# Substitutions in an antibody Fv modelled against LeuO

The target is the HTH-type transcriptional regulator LeuO: MKSLQTLDLNLLKAFSVLMDERNVSKAAERLAITQPAMSGVLTRLRDSFDDPLFVQVQRGVVPTNQALELAPQVKKC

The starting Fv, with heavy (HC) and light (LC) chains each numbered sequentially: VH: QVQLVQSGAEVKKPGASVKVSCKASGYTFTDNSINWVRQAPGQGLEWMGEIIPYYGTAYYDEKFQGRVTMTRDTSISTAYMELSRLRSDDTAVYYCARNDDWDDDGFAYWGQGTTVTVSS VL: DIQMTQSPSFLSASVGDRVTITCRASQSISSELAWYQQKPEKAPKRLIYKASTLESGVPSRFSGSGSGTEFTLTISSLQPEDFATYYCQQLYSYPLTFGQGTKLEIK

Computed backbone of the complex, before any changes:
């Protein structure tokens, strides 16, 4: 797993927005990007942390344990 | 290709239990939830619940609370639905279904259905 | 729970007809509604999601509209393969309830 300091700040911003919204469509809208672009961001986040980070359910996403642990660290950045 | 393949037909007596399996392929099993839907003969579709394979946790419709258990085995990408204390009105086709890649879009992928017949 | 009421429950129509099926929610569900087609002894097939977005590969004669509490599925020129049962489903809140279905038969 890579350190937070080696990650693209745009990825960390997207992670924080997704933690707030718990919904990929709403997160994409808030970031002013398309849903395909948001999907690419999520793929890169998953690769960086070797974790799904967010599991898709019918009403949005549910964060994994790792995403919950990361969220306060990402806010400090 | 996303594919959901269910176990075969079952005949049960009242009071028994049935466990239906749903094997997923063509995607990372723990990335999406699995939903269970049933349909009694000549009747409509009835949502039963949703399991989150990453956690192994489920949310059930209140109608089935206490009789249904949804589980999974991530090593073989398989979800299970077990219904206990069967009654004749549990006779139905049971489907597993998966959402699309994004939220609030409904069920893009369905298993072929498993017929469960409960008769004395 | 949000109840979904479809009308009509049963519809008889001819090839070439324009057909409209209505789904009404007991409270607002925004646009969080899907439409499914089910043929005998087959799993349902999603036709429309987010009330109006057509699934890839679904013929353009199918369309959906509505928001809030009232939604419609329209088939502009009915074809022989369209005789099936149609269901709406709300995806706004758990439990994810379906309408009771509309059986569309050949006249």
């Amino acid at each position: 797993m890579k350190s937070l300091q080696t990650l693209d700040l745009n990825l960390l911003k997207a992670f924080s927005v997704l933690m707030d919204e718990r919904n990929v469509s709403k997160a994409a809208e808030r970031l002013a990007i398309t849903q395909p672009a948001m999907s690419g961001v999520l793929t890169r986040l998953r690769d960086s942390f070797d974790d799904p980070l967010f599991v898709q359910v019918q009403r949005g996403v549910v964060p994994t344990n790792q995403a919950l642990e990361l969220a306060p660290q990402v806010k400090k950045c | 290709q996303v594919q959901l393949v269910q176990s075969g037909a079952e005949v049960k007596k009242p009071g028994a239990s049935v466990k239906v399996s749903c094997k997923a392929s063509g995607y990372t099993f723990t990335d999406n939830s699995i939903n269970w839907v049933r349909q009694a003969p000549g009747q409509g579709l009835e949502w039963m619940g949703e399991i989150i394979p990453y956690y192994g946790t489920a949310y059930y419709d209140e109608k089935f609370q206490g009789r249904v258990t949804m589980t999974r085995d991530t090593s073989i990408s398989t979800a299970y639905m077990e219904l206990s204390r069967l009654r004749s009105d549990d006779t139905a086709v049971y489907y597993c279904a998966r959402n699309d890649d994004w939220d609030d879009d409904g069920f893009a992928y369905w298993g072929q259905g498993t017929t469960v017949t409960v008769s004395s | 729970d949000i109840q979904m009421t479809q009308s009509p429950s049963f519809l008889s129509a001819s090839v070439g007809d324009r057909v409209t099926i209505t789904c009404r929610a007991s409270q607002s569900i925004s646009s969080e509604l899907a439409w499914y087609q089910q043929k005998p002894e087959k799993a349902p097939k999603r036709l429309i999601y987010k009330a109006s977005t057509l699934e890839s590969g679904v013929p353009s004669r199918f369309s959906g509209s509505g928001s809030g509490t009232e939604f419609t599925l329209t088939i502009s020129s009915l074809q022989p393969e369209d005789f099936a049962t149609y269901y709406c489903q709300q995806l706004y809140s758990y439990p994810l309830t379906f309408g009771q279905g509309t059986k569309l038969e050949i006249k």

Every structure and effect on binding described here is computed, not measured.

## LC Tyr92→Gly

LC Tyr92 lies in CDR-L3, and its contacts are unknown because the starting design cannot be placed reliably on LeuO. Does glycine here make a better binder?

Yes, it is predicted to, and this variant becomes the reference, the design to build on and compare against. The LC Gly92 backbone hydrogen-bonds to target Arg59. Shedding the ring may give the loop the room or flexibility to settle there.

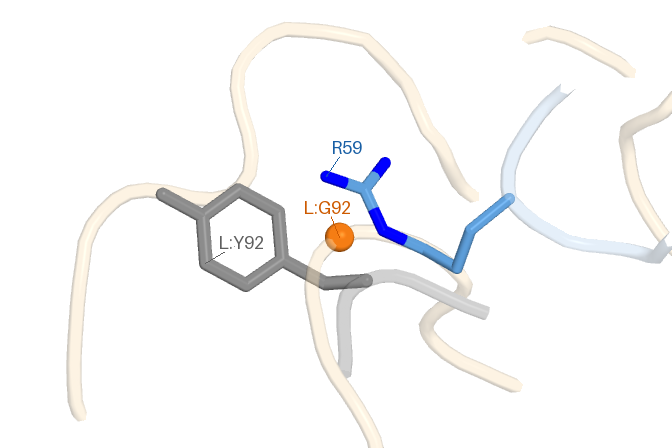
LC Tyr92→Gly beside target Arg59, with the old side chain gray, the new residue orange and the target blue. Throughout, dashed lines are the polar contacts of just the one model drawn; the text counts only contacts that most of the models share.

## HC Tyr55→Ala and HC Asp105→Ser

In CDR-H2, HC Tyr55 rests against target Val62 and hydrogen-bonds to the backbone of target Pro63. In CDR-H3, HC Asp105 grazes target Gln58. Do alanine and serine improve binding, or are they a liability?

They are a severe predicted liability, and the reference stays. No dependable pose remains. Losing the tyrosine's contacts is a plausible cause, though the two effects cannot be separated.

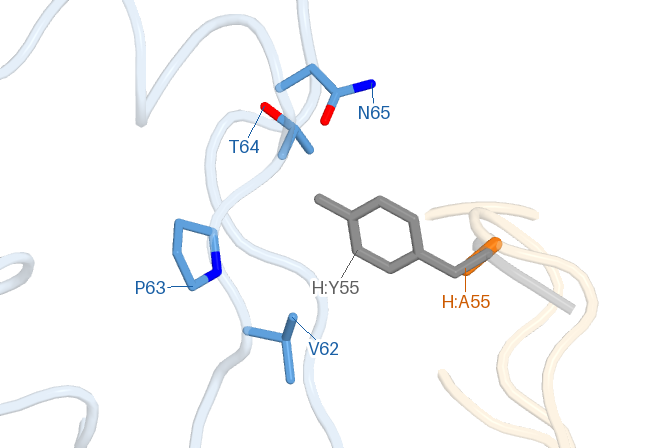
HC Tyr55→Ala near target Val62, Pro63, Thr64 and Asn65.

## LC Ser93→Gln

LC Ser93, in CDR-L3, only brushes target Arg59. Does glutamine confer improved recognition?

No, predicted recognition is essentially unaffected, so serine stays. Glutamine makes the same marginal contact, suggesting that its extra length finds nothing useful.

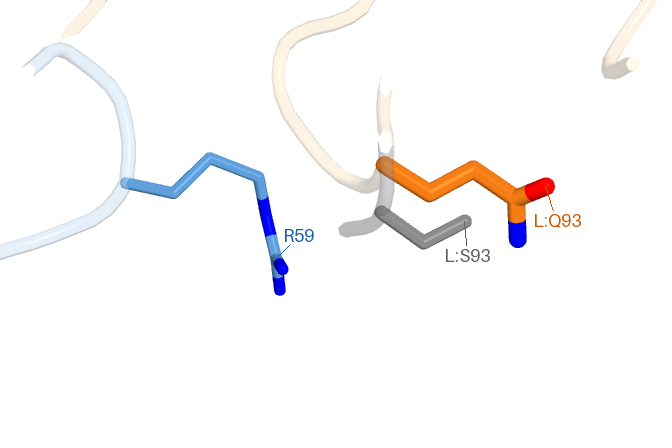
LC Ser93→Gln beside target Arg59.

## HC Asp31→Tyr and HC Ser33→Thr

Both CDR-H1 residues form backbone-to-backbone hydrogen bonds with target Gln56. HC Asp31 also makes a salt bridge with target Arg46, while HC Ser33 lies against target Val57. Could you say whether tyrosine and threonine are favourable here?

They are predicted to be unfavourable and are dropped. HC Tyr31 keeps its backbone bond but trades the salt bridge for packing against target Arg46 and Pro52. HC Thr33 loses its backbone bond, and HC Glu50 lets go of target Val57 and Gln58. New contacts elsewhere, including a hydrogen bond from HC Asp103 to target Ser25, apparently fail to compensate.

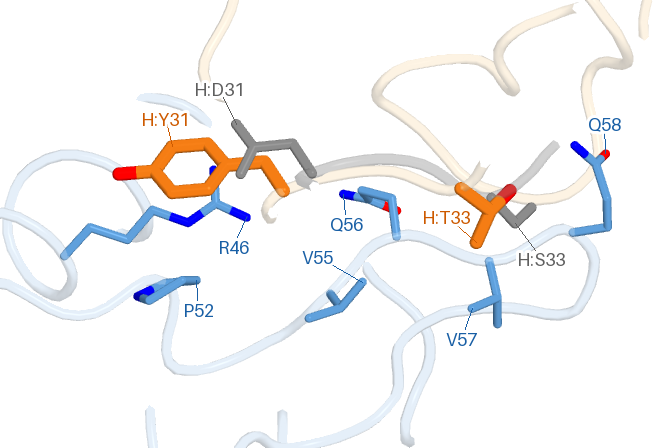
HC Asp31→Tyr and HC Ser33→Thr with target Arg46, Pro52 and Val55 through Gln58.

## LC Glu32→Val and LC Leu96→Asp

LC Glu32, in CDR-L1, has no lasting contact with LeuO, whereas LC Leu96, in CDR-L3, leans on target Gln58 and Arg59. What is your best estimate: do valine and aspartate strengthen, weaken or preserve binding?

They roughly preserve it, by this prediction, and are not kept. LC Val32 remains unengaged, while LC Asp96 hydrogen-bonds to target Gln58 and forms a salt bridge with target Arg59. The cost of stripping water from a carboxylate may cancel those gains.

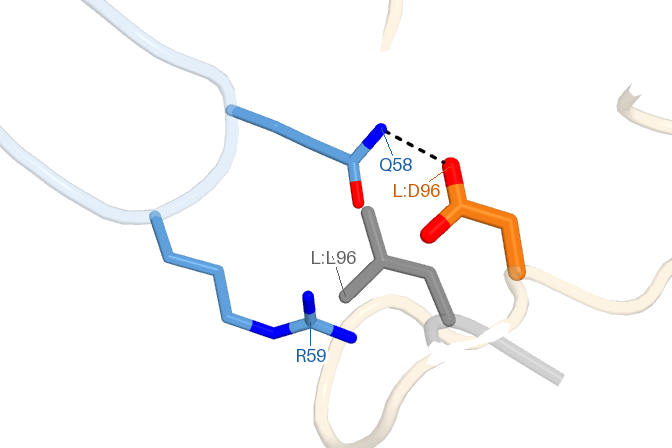
LC Leu96→Asp with target Gln58 and Arg59.

## LC Leu91→Asn

LC Leu91, in CDR-L3, sits against target Gln58. Does asparagine make this a better binder?

Yes, in the prediction it does, and the variant becomes the reference. LC Asn91 keeps the packing, hydrogen-bonds to the side chain and backbone of target Gln58, and bonds to target Arg59 through its own backbone. LC Tyr94 also gains a bond to that arginine's backbone. An amide of roughly leucine's size probably fills the same space while satisfying polar groups that leucine cannot.

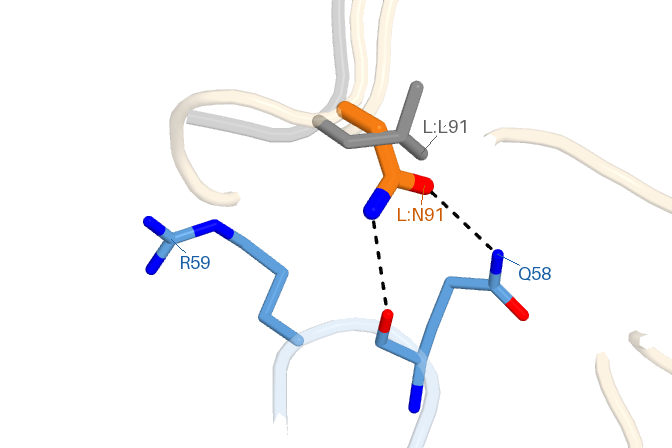
LC Leu91→Asn with target Gln58 and Arg59.

## HC Tyr55→Asn and HC Gly106→Gln

HC Tyr55 holds target Val62 and Pro63, and the backbone of HC Gly106, in CDR-H3, hydrogen-bonds to target Gln58. Do these two amides improve binding, or are they a liability?

They are a major liability in the model and are discarded. HC Asn55 finds no stable partner, and HC Gln106 merely skims target Gln58, without the backbone bond. Either loss could matter: asparagine lacks tyrosine's reach, and glutamine may crowd a spot suited to glycine.

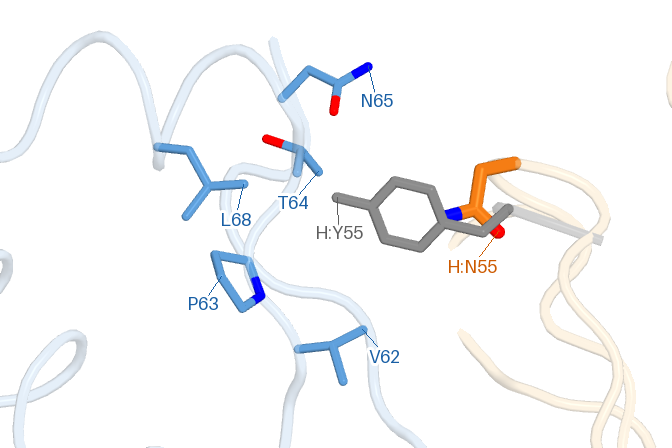
HC Tyr55→Asn near target Val62 through Asn65 and Leu68.

## HC Asn99→Pro

HC Asn99, in CDR-H3, hydrogen-bonds to target Gln56. Does proline confer improved recognition?

No, predicted recognition worsens, and asparagine stays. Proline meets target Gln58 instead, and the HC Asp100 backbone picks up a bond to target Gln56. The missing amide or a stiffer loop may outweigh these gains.

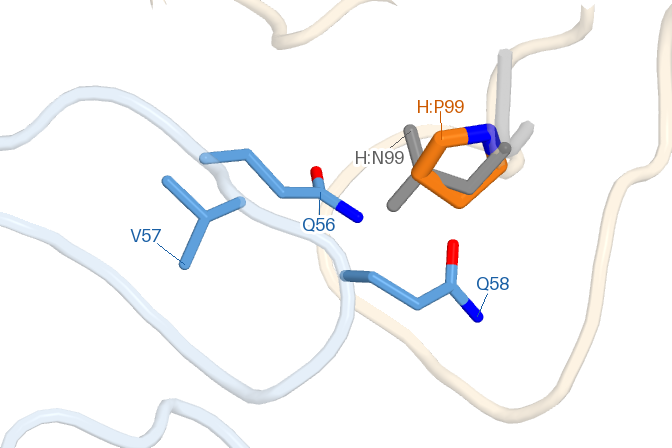
HC Asn99→Pro with target Gln56, Val57 and Gln58.

## HC Tyr54→His and HC Phe107→Ile

HC Tyr54, in CDR-H2, covers target Val55 and Thr64, and HC Phe107, in CDR-H3, presses on target Gln58. Would you call histidine and isoleucine favourable replacements?

They are predicted to be strongly unfavourable, so the reference stands. HC His54 keeps the same partners, but HC Ile107 hardly reaches target Gln58. HC Asn32 and HC Asn99 lose target Gln56, and HC Trp102 exchanges target Val61 for Ser39. The loops may have shifted, but the contacts do not clearly explain so large a drop.

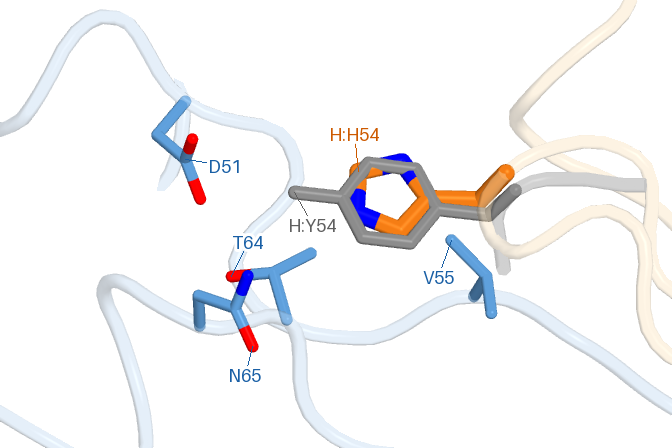
HC Tyr54→His with target Asp51, Val55, Thr64 and Asn65.

## LC Asn91→Ser and LC Gly92→Tyr

LC Asn91 bonds to target Gln58 and Arg59, and the LC Gly92 backbone bonds to the same arginine. Would you expect serine and the original tyrosine to strengthen, weaken or preserve binding?

They weaken it greatly, by this prediction, and are not kept. LC Ser91 retains only a bond to target Gln58. LC Tyr92 still makes the backbone bond, but LC Tyr94 loses its bond to target Arg59, and LC Leu96 its packing there. Serine's shortness, tyrosine's bulk or both may loosen CDR-L3's fit.

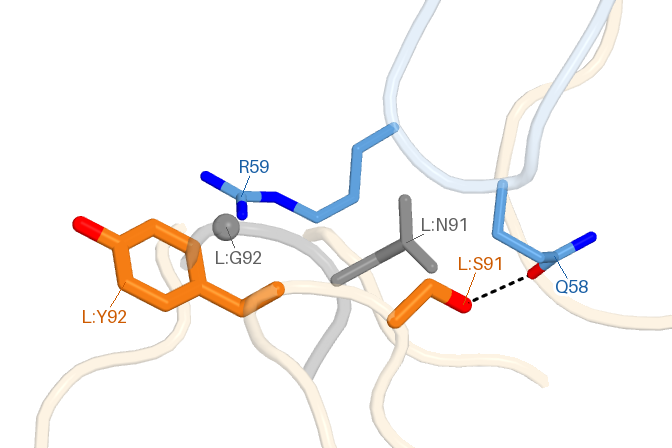
LC Asn91→Ser and LC Gly92→Tyr with target Gln58 and Arg59.

## HC Asp31→Asn and LC Ser93→Tyr

In the current reference, HC Asp31 pairs backbones with target Gln56, and LC Ser93 grazes target Arg59. Do asparagine and tyrosine make a better binder?

No, a worse one is predicted, and neither is retained. HC Asn31 keeps the backbone bond and rests on target Arg46, while LC Tyr93 stays peripheral. The cost may be indirect, since HC Asn32 and HC Asn99 lose target Gln56, and HC Trp102 loses target Leu42.

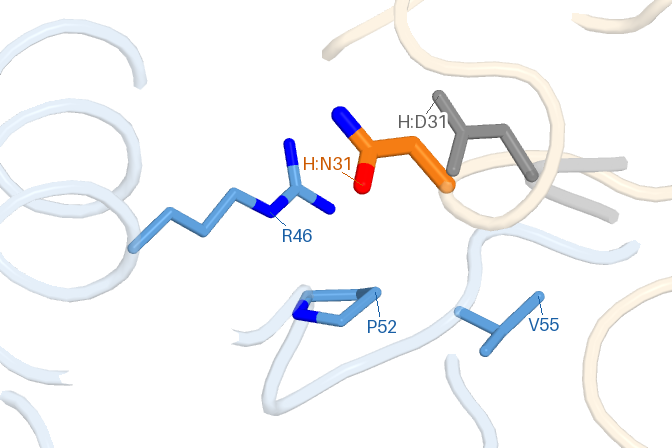
HC Asp31→Asn with target Arg46, Pro52 and Val55.

## HC Tyr55→Val

HC Tyr55 lies against target Val62 and bonds to the target Pro63 backbone. Does valine improve binding, or is it a liability?

It is a large predicted liability, so tyrosine stays. Valine makes no persistent contact, and new contacts from HC Tyr54 to target Asp51 and Pro52 do not rescue it. This lone substitution suggests that the site needs tyrosine's reach and hydroxyl, which alanine and asparagine also lack.

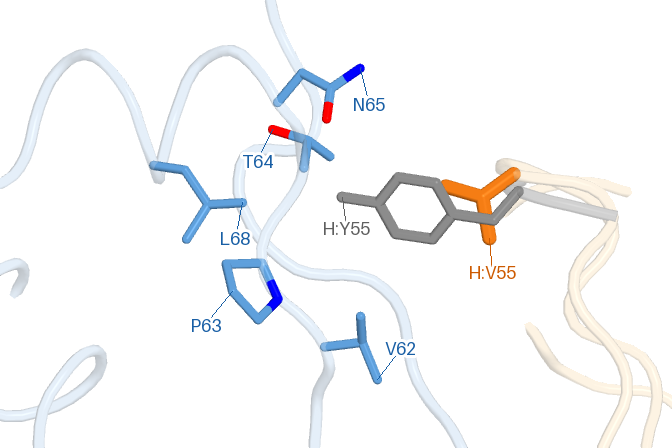
HC Tyr55→Val near target Val62 through Asn65 and Leu68.

## HC Ser33→Trp and HC Glu50→Asn

HC Ser33 and CDR-H2's HC Glu50 both touch target Val57, and they bond to the backbones of target Gln56 and Gln58, respectively. Do tryptophan and asparagine confer improved recognition?

No, predicted recognition worsens sharply, and the reference is unchanged. The variant has no trustworthy pose to inspect. Tryptophan may be too bulky so near the target backbone, and asparagine too short to replace glutamate.

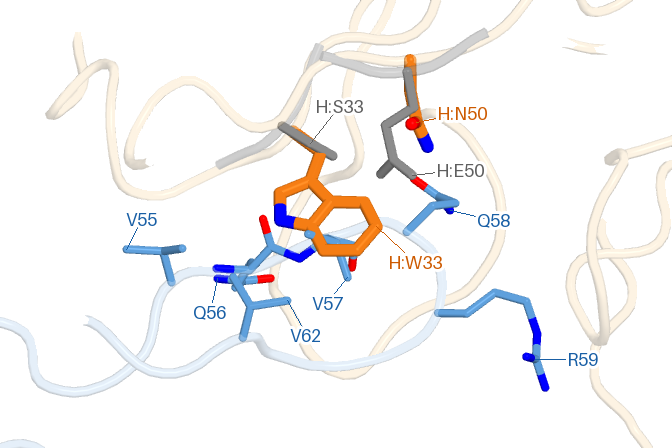
HC Ser33→Trp and HC Glu50→Asn laid onto the reference pose, with target Val55 through Arg59 and Val62.

## HC Asn32→Ile and HC Phe107→Met

HC Asn32, in CDR-H1, nestles against target Gln56, and HC Phe107 against target Gln58. Could you say whether isoleucine and methionine are favourable?

Yes, they are predicted to be, and both enter the reference. HC Ile32 still contacts target Gln56. HC Met107 scarcely meets target Gln58, but HC Asn35 and HC Glu50 now pack against that glutamine, the former also hydrogen-bonding to it. This repacking may outweigh losses that include HC Asn99's bond to target Gln56, though neither substitution can be credited alone.

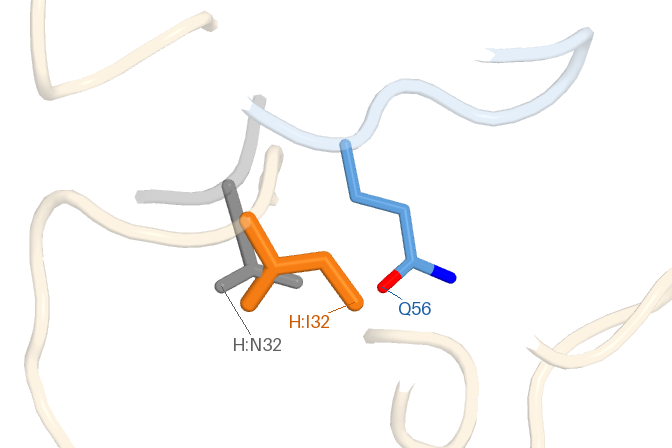
HC Asn32→Ile beside target Gln56.

## HC Asp31→Asn and HC Ile32→Asn

Here HC Asp31 forms a salt bridge with target Arg46 and pairs backbones with target Gln56, which HC Ile32 also contacts. By your estimate, do two asparagines strengthen, weaken or preserve binding?

They weaken it, as computed, and are dropped. HC Asn31 keeps the backbone bond and touches target Arg46 without pairing charges. HC Asn32 only brushes target Val55 and Gln56, and HC Trp102 loses target Gln35 and Leu42. Lost charge and looser packing may both contribute.

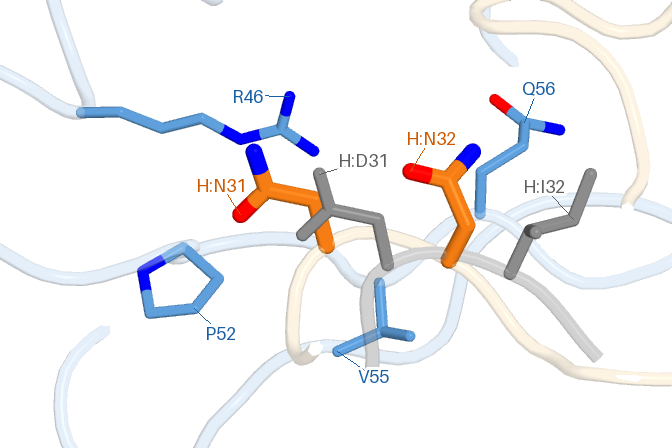
HC Asp31→Asn and HC Ile32→Asn with target Arg46, Pro52, Val55 and Gln56.

## What LeuO wants from a binder

The best design combines LC Tyr92→Gly, LC Leu91→Asn, HC Asn32→Ile and HC Phe107→Met. It has a confidently modelled interface and is predicted to bind far better than the start.

Its sequence is: VH: QVQLVQSGAEVKKPGASVKVSCKASGYTFTDISINWVRQAPGQGLEWMGEIIPYYGTAYYDEKFQGRVTMTRDTSISTAYMELSRLRSDDTAVYYCARNDDWDDDGMAYWGQGTTVTVSS VL: DIQMTQSPSFLSASVGDRVTITCRASQSISSELAWYQQKPEKAPKRLIYKASTLESGVPSRFSGSGSGTEFTLTISSLQPEDFATYYCQQNGSYPLTFGQGTKLEIK

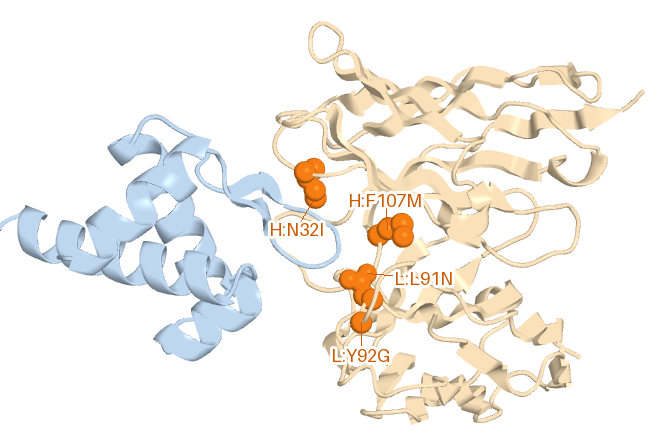
The final complex, with LeuO pale blue, the Fv pale orange and side chains that differ from the start as orange spheres.

The predictions favor a binder that hydrogen-bonds along target Gln56 through Arg59, often by way of backbone atoms. They prefer small residues at HC Ser33, HC Gly106 and LC Gly92, and polar partners for target Gln58 at LC Asn91, HC Asn35 and HC Glu50. They also favor acidic HC Asp31 near target Arg46, and hydrophobic HC Ile32 together with HC Met107. Several of these preferences rest only on paired substitutions or modelled contacts.

Aromatic residues surround this polar centre. HC Tyr55 engages target Val62 and Pro63, and HC Tyr54 covers target Val55 and Thr64. HC Trp102, never itself substituted, spans a patch that includes target Val24, Leu42 and Val61.

The predictions argue against shortening HC Tyr55 or putting proline at HC position 99 and, less certainly, against neutralising HC Asp31 or enlarging the small residues. They show no clear reward for a longer side chain at LC position 93, or for the variant with an added salt bridge at LC position 96.